# Reading a minibinder interface on a ClpX-type ZB domain

Let's begin with the surface our binder covers: a short strand, an aromatic patch on one side, a helix on the other, and acidic loops around the rim. It belongs to a ClpX-type ZB domain-containing protein from a Phycisphaerales bacterium.

The target: MHDETSTGNDFFRCDFCLRGWREELPMVEGHKGSLICMECLTDACREVVIQRAGIAHEEITACTLCLQHRESQYWQRADYDHDAPGAPDLAQAQLSPAAICEQCIIQCAGMMEKDPDTNWVRPG

Our starting minibinder, 65 residues long: MSAVERVIRDAEFVLGRKLSPDERQIVAEEVEEDYELFGYEYDYESFRNPSRNMRRIRRRIRRLQ

Structure prediction before any mutation:
């Protein structure tokens, strides 16, 4: 998400973990300023693409990144590290409703892999 | 709004100020490089890498003074 109440790096926030952008935490943007950070993308790849342990599409209204409802598995952040660098001052139980479909996970992974500045390696 | 104008707006939020014409030209160049580098399957308005884009823009603007 684009936090228009912030300046600097915190203008960019991951829709899933709510961390502000940092140099060591690159992000990919989808529709309407939606963002997934490198750590969330790593976990999404692992849980959905590799482990096939994602959320059934019947439980999800739409993908946060593409705004479509694809009939594939979805990923959501289920656990937060409120002490992580860039984390907002949020209650420990606060959960983002953002969900990402498998097609967008694969697309974002391809984009992150092409960025020569991140050194990101796709899980699996 | 064009992809370049969207990135200018984002940079103005990140920097907390308006961009000069020279700074806007830097944004236009970085947006063109992103198109060449990533070969997006979606419209650039839909999928971007703002982390690399903004980091490079900020660095070049600092060198401009």
């Amino acid at each position: 998400m684009h936090d228009e109440t912030s300046t600097g790096n915190d203008f960019f926030r991951c829709d899933f973990c709510l961390r502000g952008w940092r140099e060591e935490l690159p992000m990919v943007e989808g529709h309407k300023g939606s963002l997934i950070c490198m750590e969330c993308l790593t976990d999404a790849c692992r849980e959905v693409v590799i482990q096939r342990a994602g959320i059934a599409h019947e439980e999800i209204t739409a993908c946060t990144l593409c705004l479509q409802h694809r009939e594939s598995q979805y990923w959501q952040r289920a656990d937060y590290d409120h002490d992580a660098p860039g984390a907002p001052d949020l209650a420990q139980a606060q959960l983002s409703p953002a969900a990402i479909c498998e097609q967008c996970i694969i697309q974002c992974a391809g984009m992150m892999e092409k960025d020569p500045d991140t050194n990101w390696v796709r899980p699996g | 709004m064009s992809a370049v104008e969207r990135v200018i707006r984002d940079a103005e939020f990140v920097l907390g100020r308006k961009l000069s014409p020279d700074e806007r030209q830097i944004v236009a160049e970085e947006v063109e490089e992103d198109y060449e580098l990533f070969g997006y399957e979606y419209d650039y308005e839909s999928f971007r890498n703002p982390s690399r884009n903004m980091r490079r823009i900020r660095r070049r603007i600092r060198r401009l003074q």

Every structure and verdict here comes from computation, with no affinity measured.

The binder's first helix lies against the target's E4, F11 and F12. Its long loop follows the target's strand from E29 to H31, and its third helix covers the target's W21. We compare each variant with the best design so far, the reference.

## The acidic rim and the first helix

With Y42→N + R52→Y, predicted binding stays about where it is. The binder's R52 forms salt bridges with the target's D115 and D117, whereas tyrosine rests against D115 and P116. Position 42 gives up only a glancing touch. Apparently those salt bridges are dispensable here, or packing compensates. We keep the starting design.

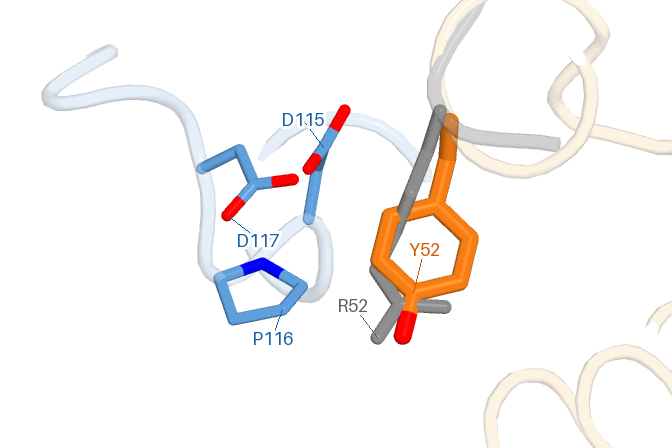
R52→Y beside the target's D115, P116 and D117, with the old side chain gray, the new one orange and target residues blue. Here and below, any dashes link polar atoms that lie close in one sampled model; some don't hold up in repeat predictions, and the text doesn't count them.

Build in V7→A + F13→K + E45→D + R63→A, and the target is predicted to find a tighter partner. Of these positions, only 13 touches it steadily. Lysine preserves phenylalanine's packing on the target's F11, adds a salt bridge and hydrogen bond to E4, and pairs backbones with G8. A long, positively tipped chain plausibly suits an aromatic ring beside an acid, though the swaps are not separated. This becomes the reference.

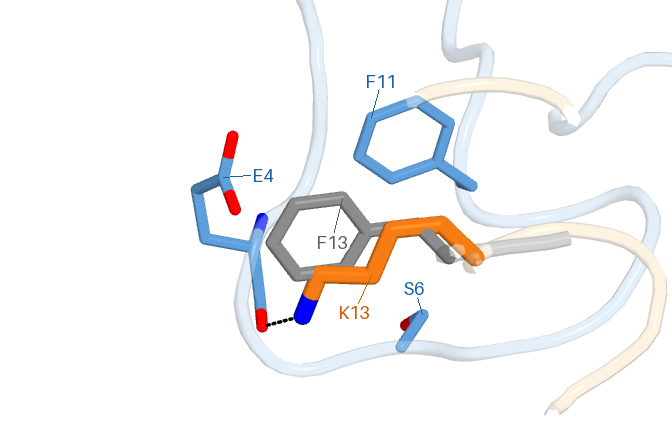
F13→K near the target's E4, S6 and F11.

## The strand and its flanking surfaces

With F38→Y + R48→Q in place, the binder is expected to bind less well. The tyrosine hydrogen-bonds to the backbone of the target's M111 but leaves D115. Glutamine retains only the backbone pairing with the target's E29, losing arginine's packing and salt bridge. The binder's R52 loses its salt bridges too, so the cost may be cumulative. The reference stands.

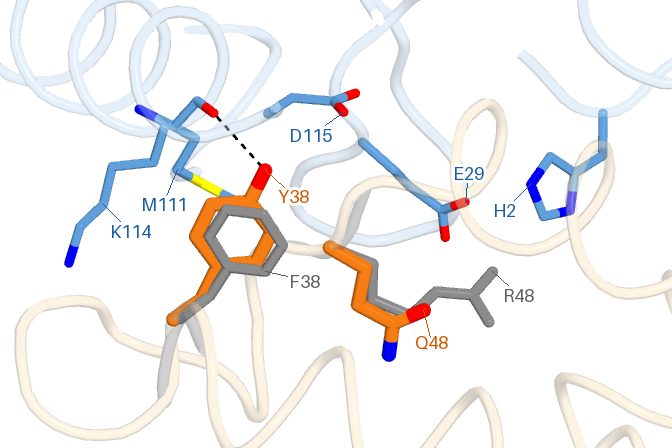
F38→Y + R48→Q with the target's E29, M111, K114 and D115.

The forecast for F47→S + R52→M is a setback. The binder's F47 fills a pocket lined by the target's G30, H31, L65, C104, Q107, C108 and M111, where little serine makes no steady contact. Methionine at 52 touches the target's D115 without a salt bridge. Since tyrosine was tolerated there, the vacated pocket is the likelier cause. We keep neither swap.

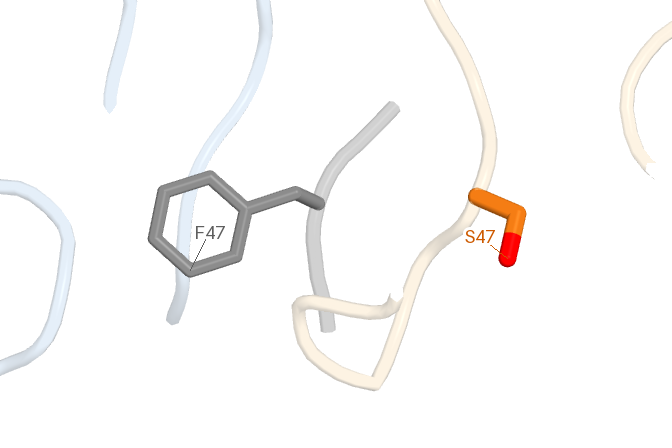
F47→S, with the old binder laid onto the new pose and no target residue close enough to draw.

What happens with R6→N + L37→F + P50→L + M54→F? Predicted binding holds roughly steady. Leucine at 50 moves from the target's V28 and E29 toward W21, M27 and L35, while phenylalanine at 54 covers F12 and W21 as methionine does. Position 37 adds packing on the target's K114, and position 6 loses a salt bridge to E29. Gains and losses may cancel, and the reference stays.

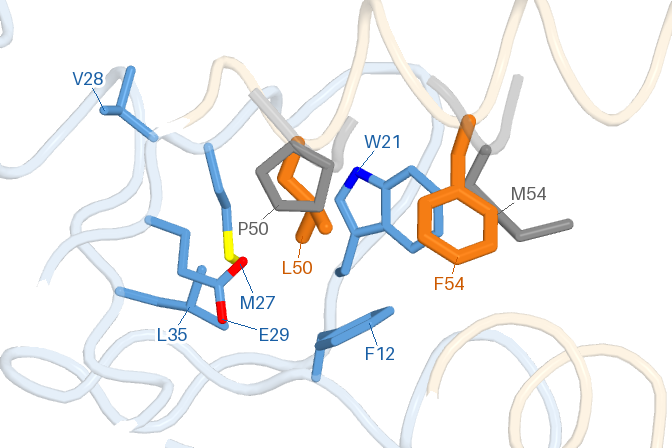
P50→L + M54→F among the target's F12, W21, M27, V28, E29 and L35.

## Along the binder's loop

Given E41→L + S46→L + R48→H + R56→Y, the target should, by prediction, find a much looser partner. Positions 41 and 48 lose salt bridges to the target's K114 and E29, and leucine at 46 cannot reproduce serine's hydrogen bond to H31. Tyrosine at 56 gains a hydrogen bond to the target's D117, seemingly too little to repay the loop's polar losses. We set this aside.

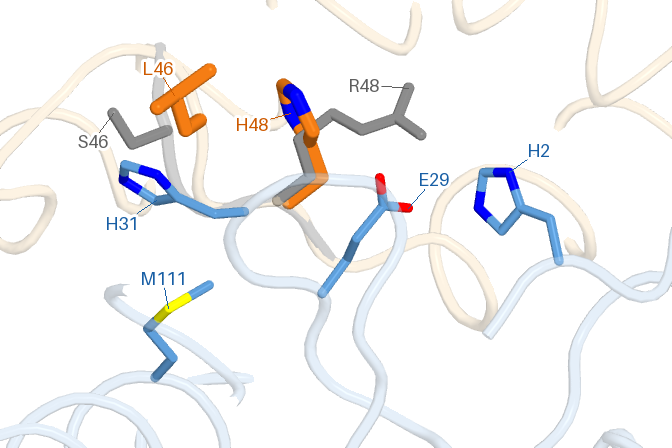
R48→H + S46→L near the target's E29, H31 and M111.

With D43→G + L64→R, the model has the binder binding far more weakly. Contacts explain little: the binder's D43 only brushes the target's Q107, and position 64 has no steady partner before or after. Glycine might make the loop too flexible, but that is conjecture. The reference is unchanged.

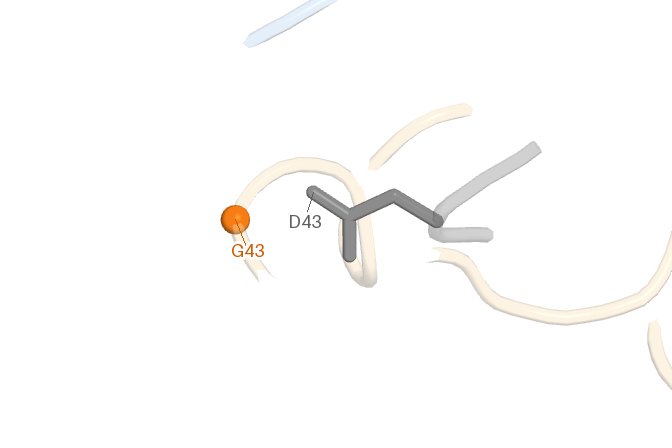
D43→G, with the old binder overlaid on the new pose and no target residue within drawing range.

For S46→T + R48→Q, the computed verdict is a large setback. Threonine retains a hydroxyl yet loses serine's hydrogen bond and packing with the target's H31, perhaps because its branch crowds the loop. Glutamine again holds the target's E29 by backbone alone. Both grips on the strand thin out together, and we keep neither swap.

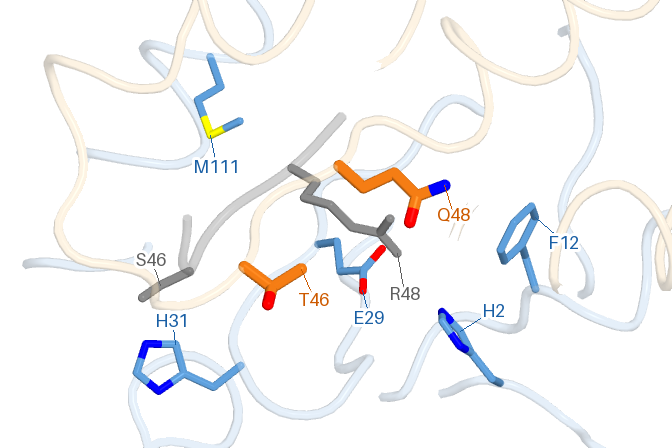
R48→Q + S46→T beside the target's E29, H31 and M111.

## The helices and the target's N-terminal stretch

Under K13→Q + R58→F, predicted binding falls sharply. Glutamine hydrogen-bonds to the backbone of the target's E4 and S6, but the E4 salt bridge and G8 pairing disappear. Phenylalanine at 58 still packs on the target's W21, without arginine's polar links to N9 and E23. Either loss could matter on this acidic surface. The reference remains.

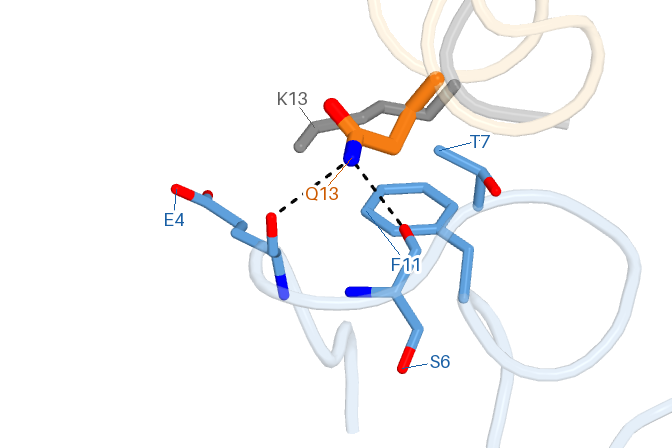
K13→Q with the target's E4, S6, T7 and F11.

Introduce R9→Y + F38→Y + N53→L, and the target meets a tighter partner in the model. Tyrosine at 9 replaces a salt bridge to the target's E4 with a hydrogen bond, and packs on E4 and F11. Tyrosine at 38 again reaches the backbone of the target's M111, while position 53 stays clear. The added aromatic packing may help, but no swap is isolated. All of them enter the new reference.

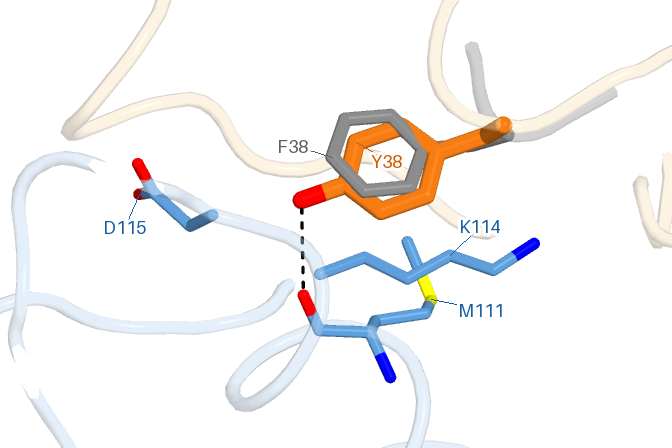
F38→Y near the target's M111, K114 and D115.

With K13→D + L37→M + R48→F, the binder is predicted to bind far worse. The model cannot place it confidently, so we have no new contacts to trust. The binder's K13 and R48 pair with the target's E4 and E29, and an acid and an uncharged ring would presumably suit those partners poorly. Its L37 has only a light touch to lose. We discard the variant.

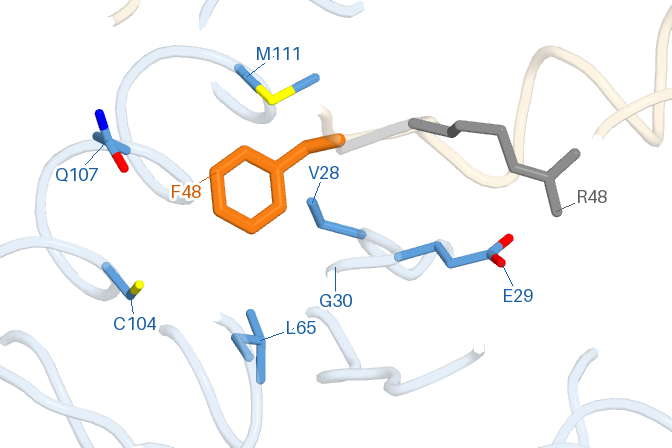
R48→F with the target's V28, E29, G30, L65, Q107 and M111.

The prediction for K13→G + R52→F + R58→K is a major step back. Glycine surrenders lysine's hold on the target's E4, G8 and F11. Lysine at 58 preserves the charge but loses the hydrogen bond to the target's N9 and packing on W21, suggesting that arginine's shape matters. Phenylalanine at 52 spreads over the target's D115, P116 and D117 without rescuing the variant. The reference holds.

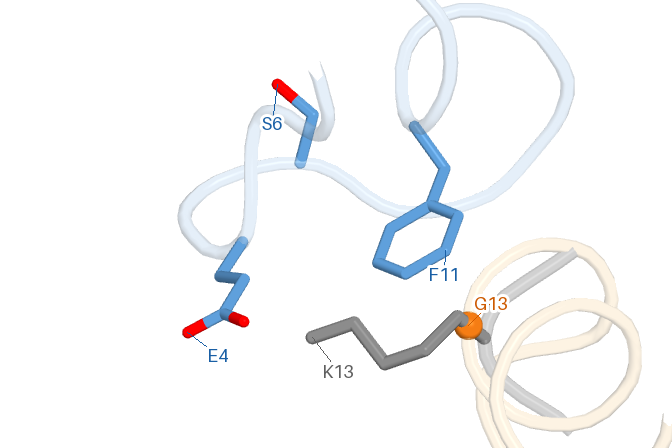
K13→G beside the target's E4, S6 and F11.

## The pocket and the aromatic patch

With Y44→K + F47→L + S51→A + R55→H, expected binding drops steeply. Leucine at 47 touches the target's V28, Q107 and M111 but misses L65, C104 and C108, so being hydrophobic may not suffice in this pocket. Alanine at 51 loses the hydrogen bond to the backbone of the target's M27, and histidine at 55 forfeits salt bridges to E23 and D117. Position 44 has no steady contact either way. Nothing carries forward.

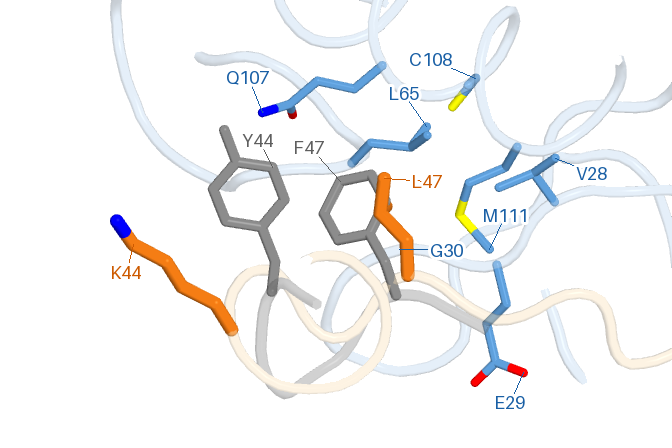
F47→L + Y44→K near the target's V28, L65, Q107, C108 and M111.

Put in K13→T + Y42→F + S51→L, and the target is predicted to find a far looser partner. Phenylalanine at 42 gains packing around the target's Q107 and M111, and leucine at 51 adds packing on F12 and M27. However, serine's hydrogen bond to M27 goes, and threonine at 13 retains only the target's F11. Extra hydrophobic contact seems a poor exchange for these polar links. We stay with the reference.

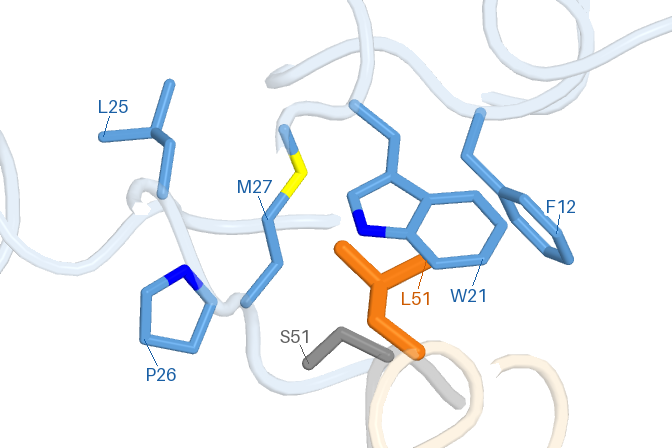
S51→L among the target's F12, W21, L25, P26 and M27.

## The loop against the strand

With D43→S + R48→Q in place, the binder is modelled as binding better. This time glutamine adds a hydrogen bond and packing to its backbone pairing with the target's E29, so position 48 can apparently do without a charge. Serine merely grazes E29, but the binder's Y44 now pairs backbones with the target's K32, and its Y40 meets M111. Because R48→Q also appears in weaker variants, D43→S may be helping the loop resettle. This becomes the reference.

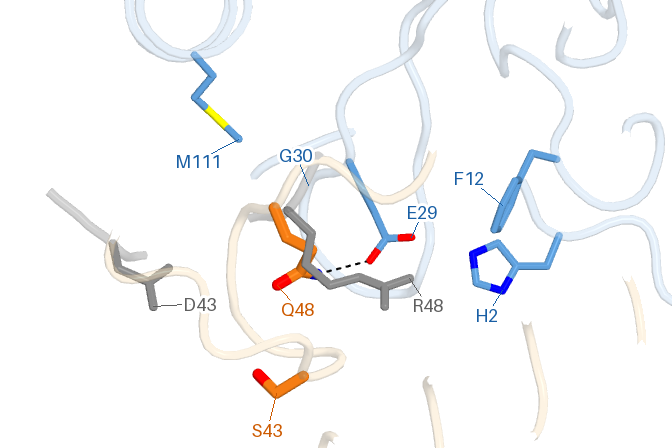
R48→Q + D43→S near the target's F12, E29, G30 and M111.

The computed result of Y40→F + Y44→F + D45→E + Q48→L is a severe setback. Position 40 leaves the target's M111, position 45 loses its salt bridge to K32, and leucine at 48 abandons the hydrogen bonds to E29. Phenylalanine at 44 moves from the target's K32 into the pocket, while the binder's F47 loses touch with H31 and L65. The loop appears to slip out of register, and we keep the reference.

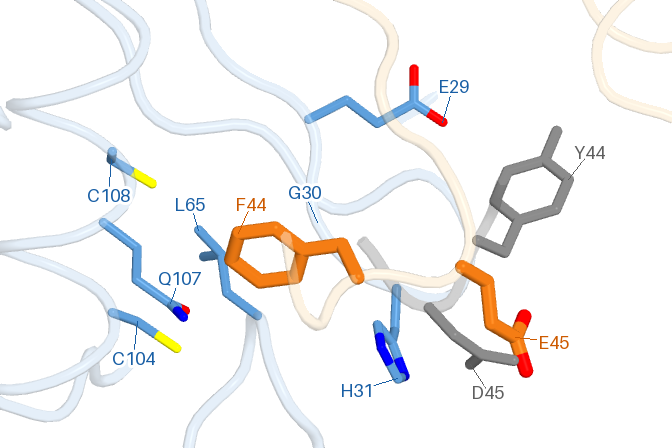
Y44→F + D45→E, with the old binder laid onto the new pose, near the target's E29, G30, H31, L65 and Q107.

## What this surface asks for

The best design overall carries V7→A + R9→Y + F13→K + F38→Y + D43→S + E45→D + R48→Q + N53→L + R63→A. Its interface is confidently modelled, and it is predicted to bind far better than the start.

Its sequence: MSAVERAIYDAEKVLGRKLSPDERQIVAEEVEEDYELYGYEYSYDSFQNPSRLMRRIRRRIRALQ

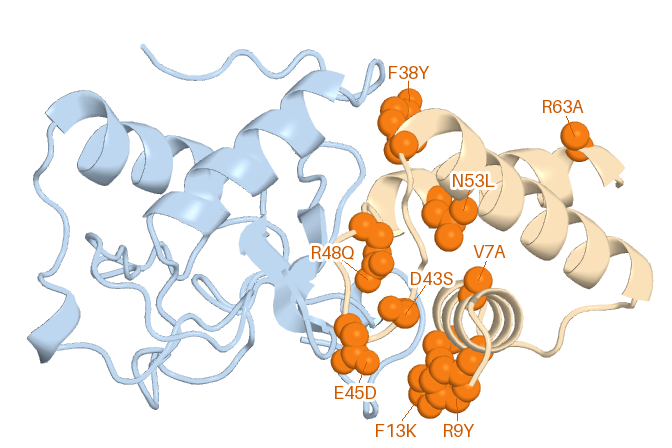
The final complex, with the target pale blue, the binder pale orange and side chains that differ from the start as orange spheres.

Remembering that the swaps come in groups, what do the predictions favor? At binder position 47, they favor phenylalanine filling the pocket by the target's L65, C108 and M111. Around it, they favor a loop hydrogen-bonded along the target's strand, with Y44 and D45 at K32, and glutamine or arginine at 48 facing E29.

In the first helix, the preference is for tyrosine at 9 and lysine at 13, each combining packing on the target's F11 with a polar link to E4. In the third, it is for hydrophobic residues at 50 and 54 over the target's F12, serine at 51 reaching the M27 backbone, and arginines at 55 and 58 spanning W21 and nearby acids. Position 52 seems more forgiving.

The predictions argue against shrinking the binder's F47, replacing its K13, putting glycine at 43 or enlarging S46, even though that serine has no steady contact in the final model. They also discourage trading the loop's hydrogen bonds for hydrophobic bulk.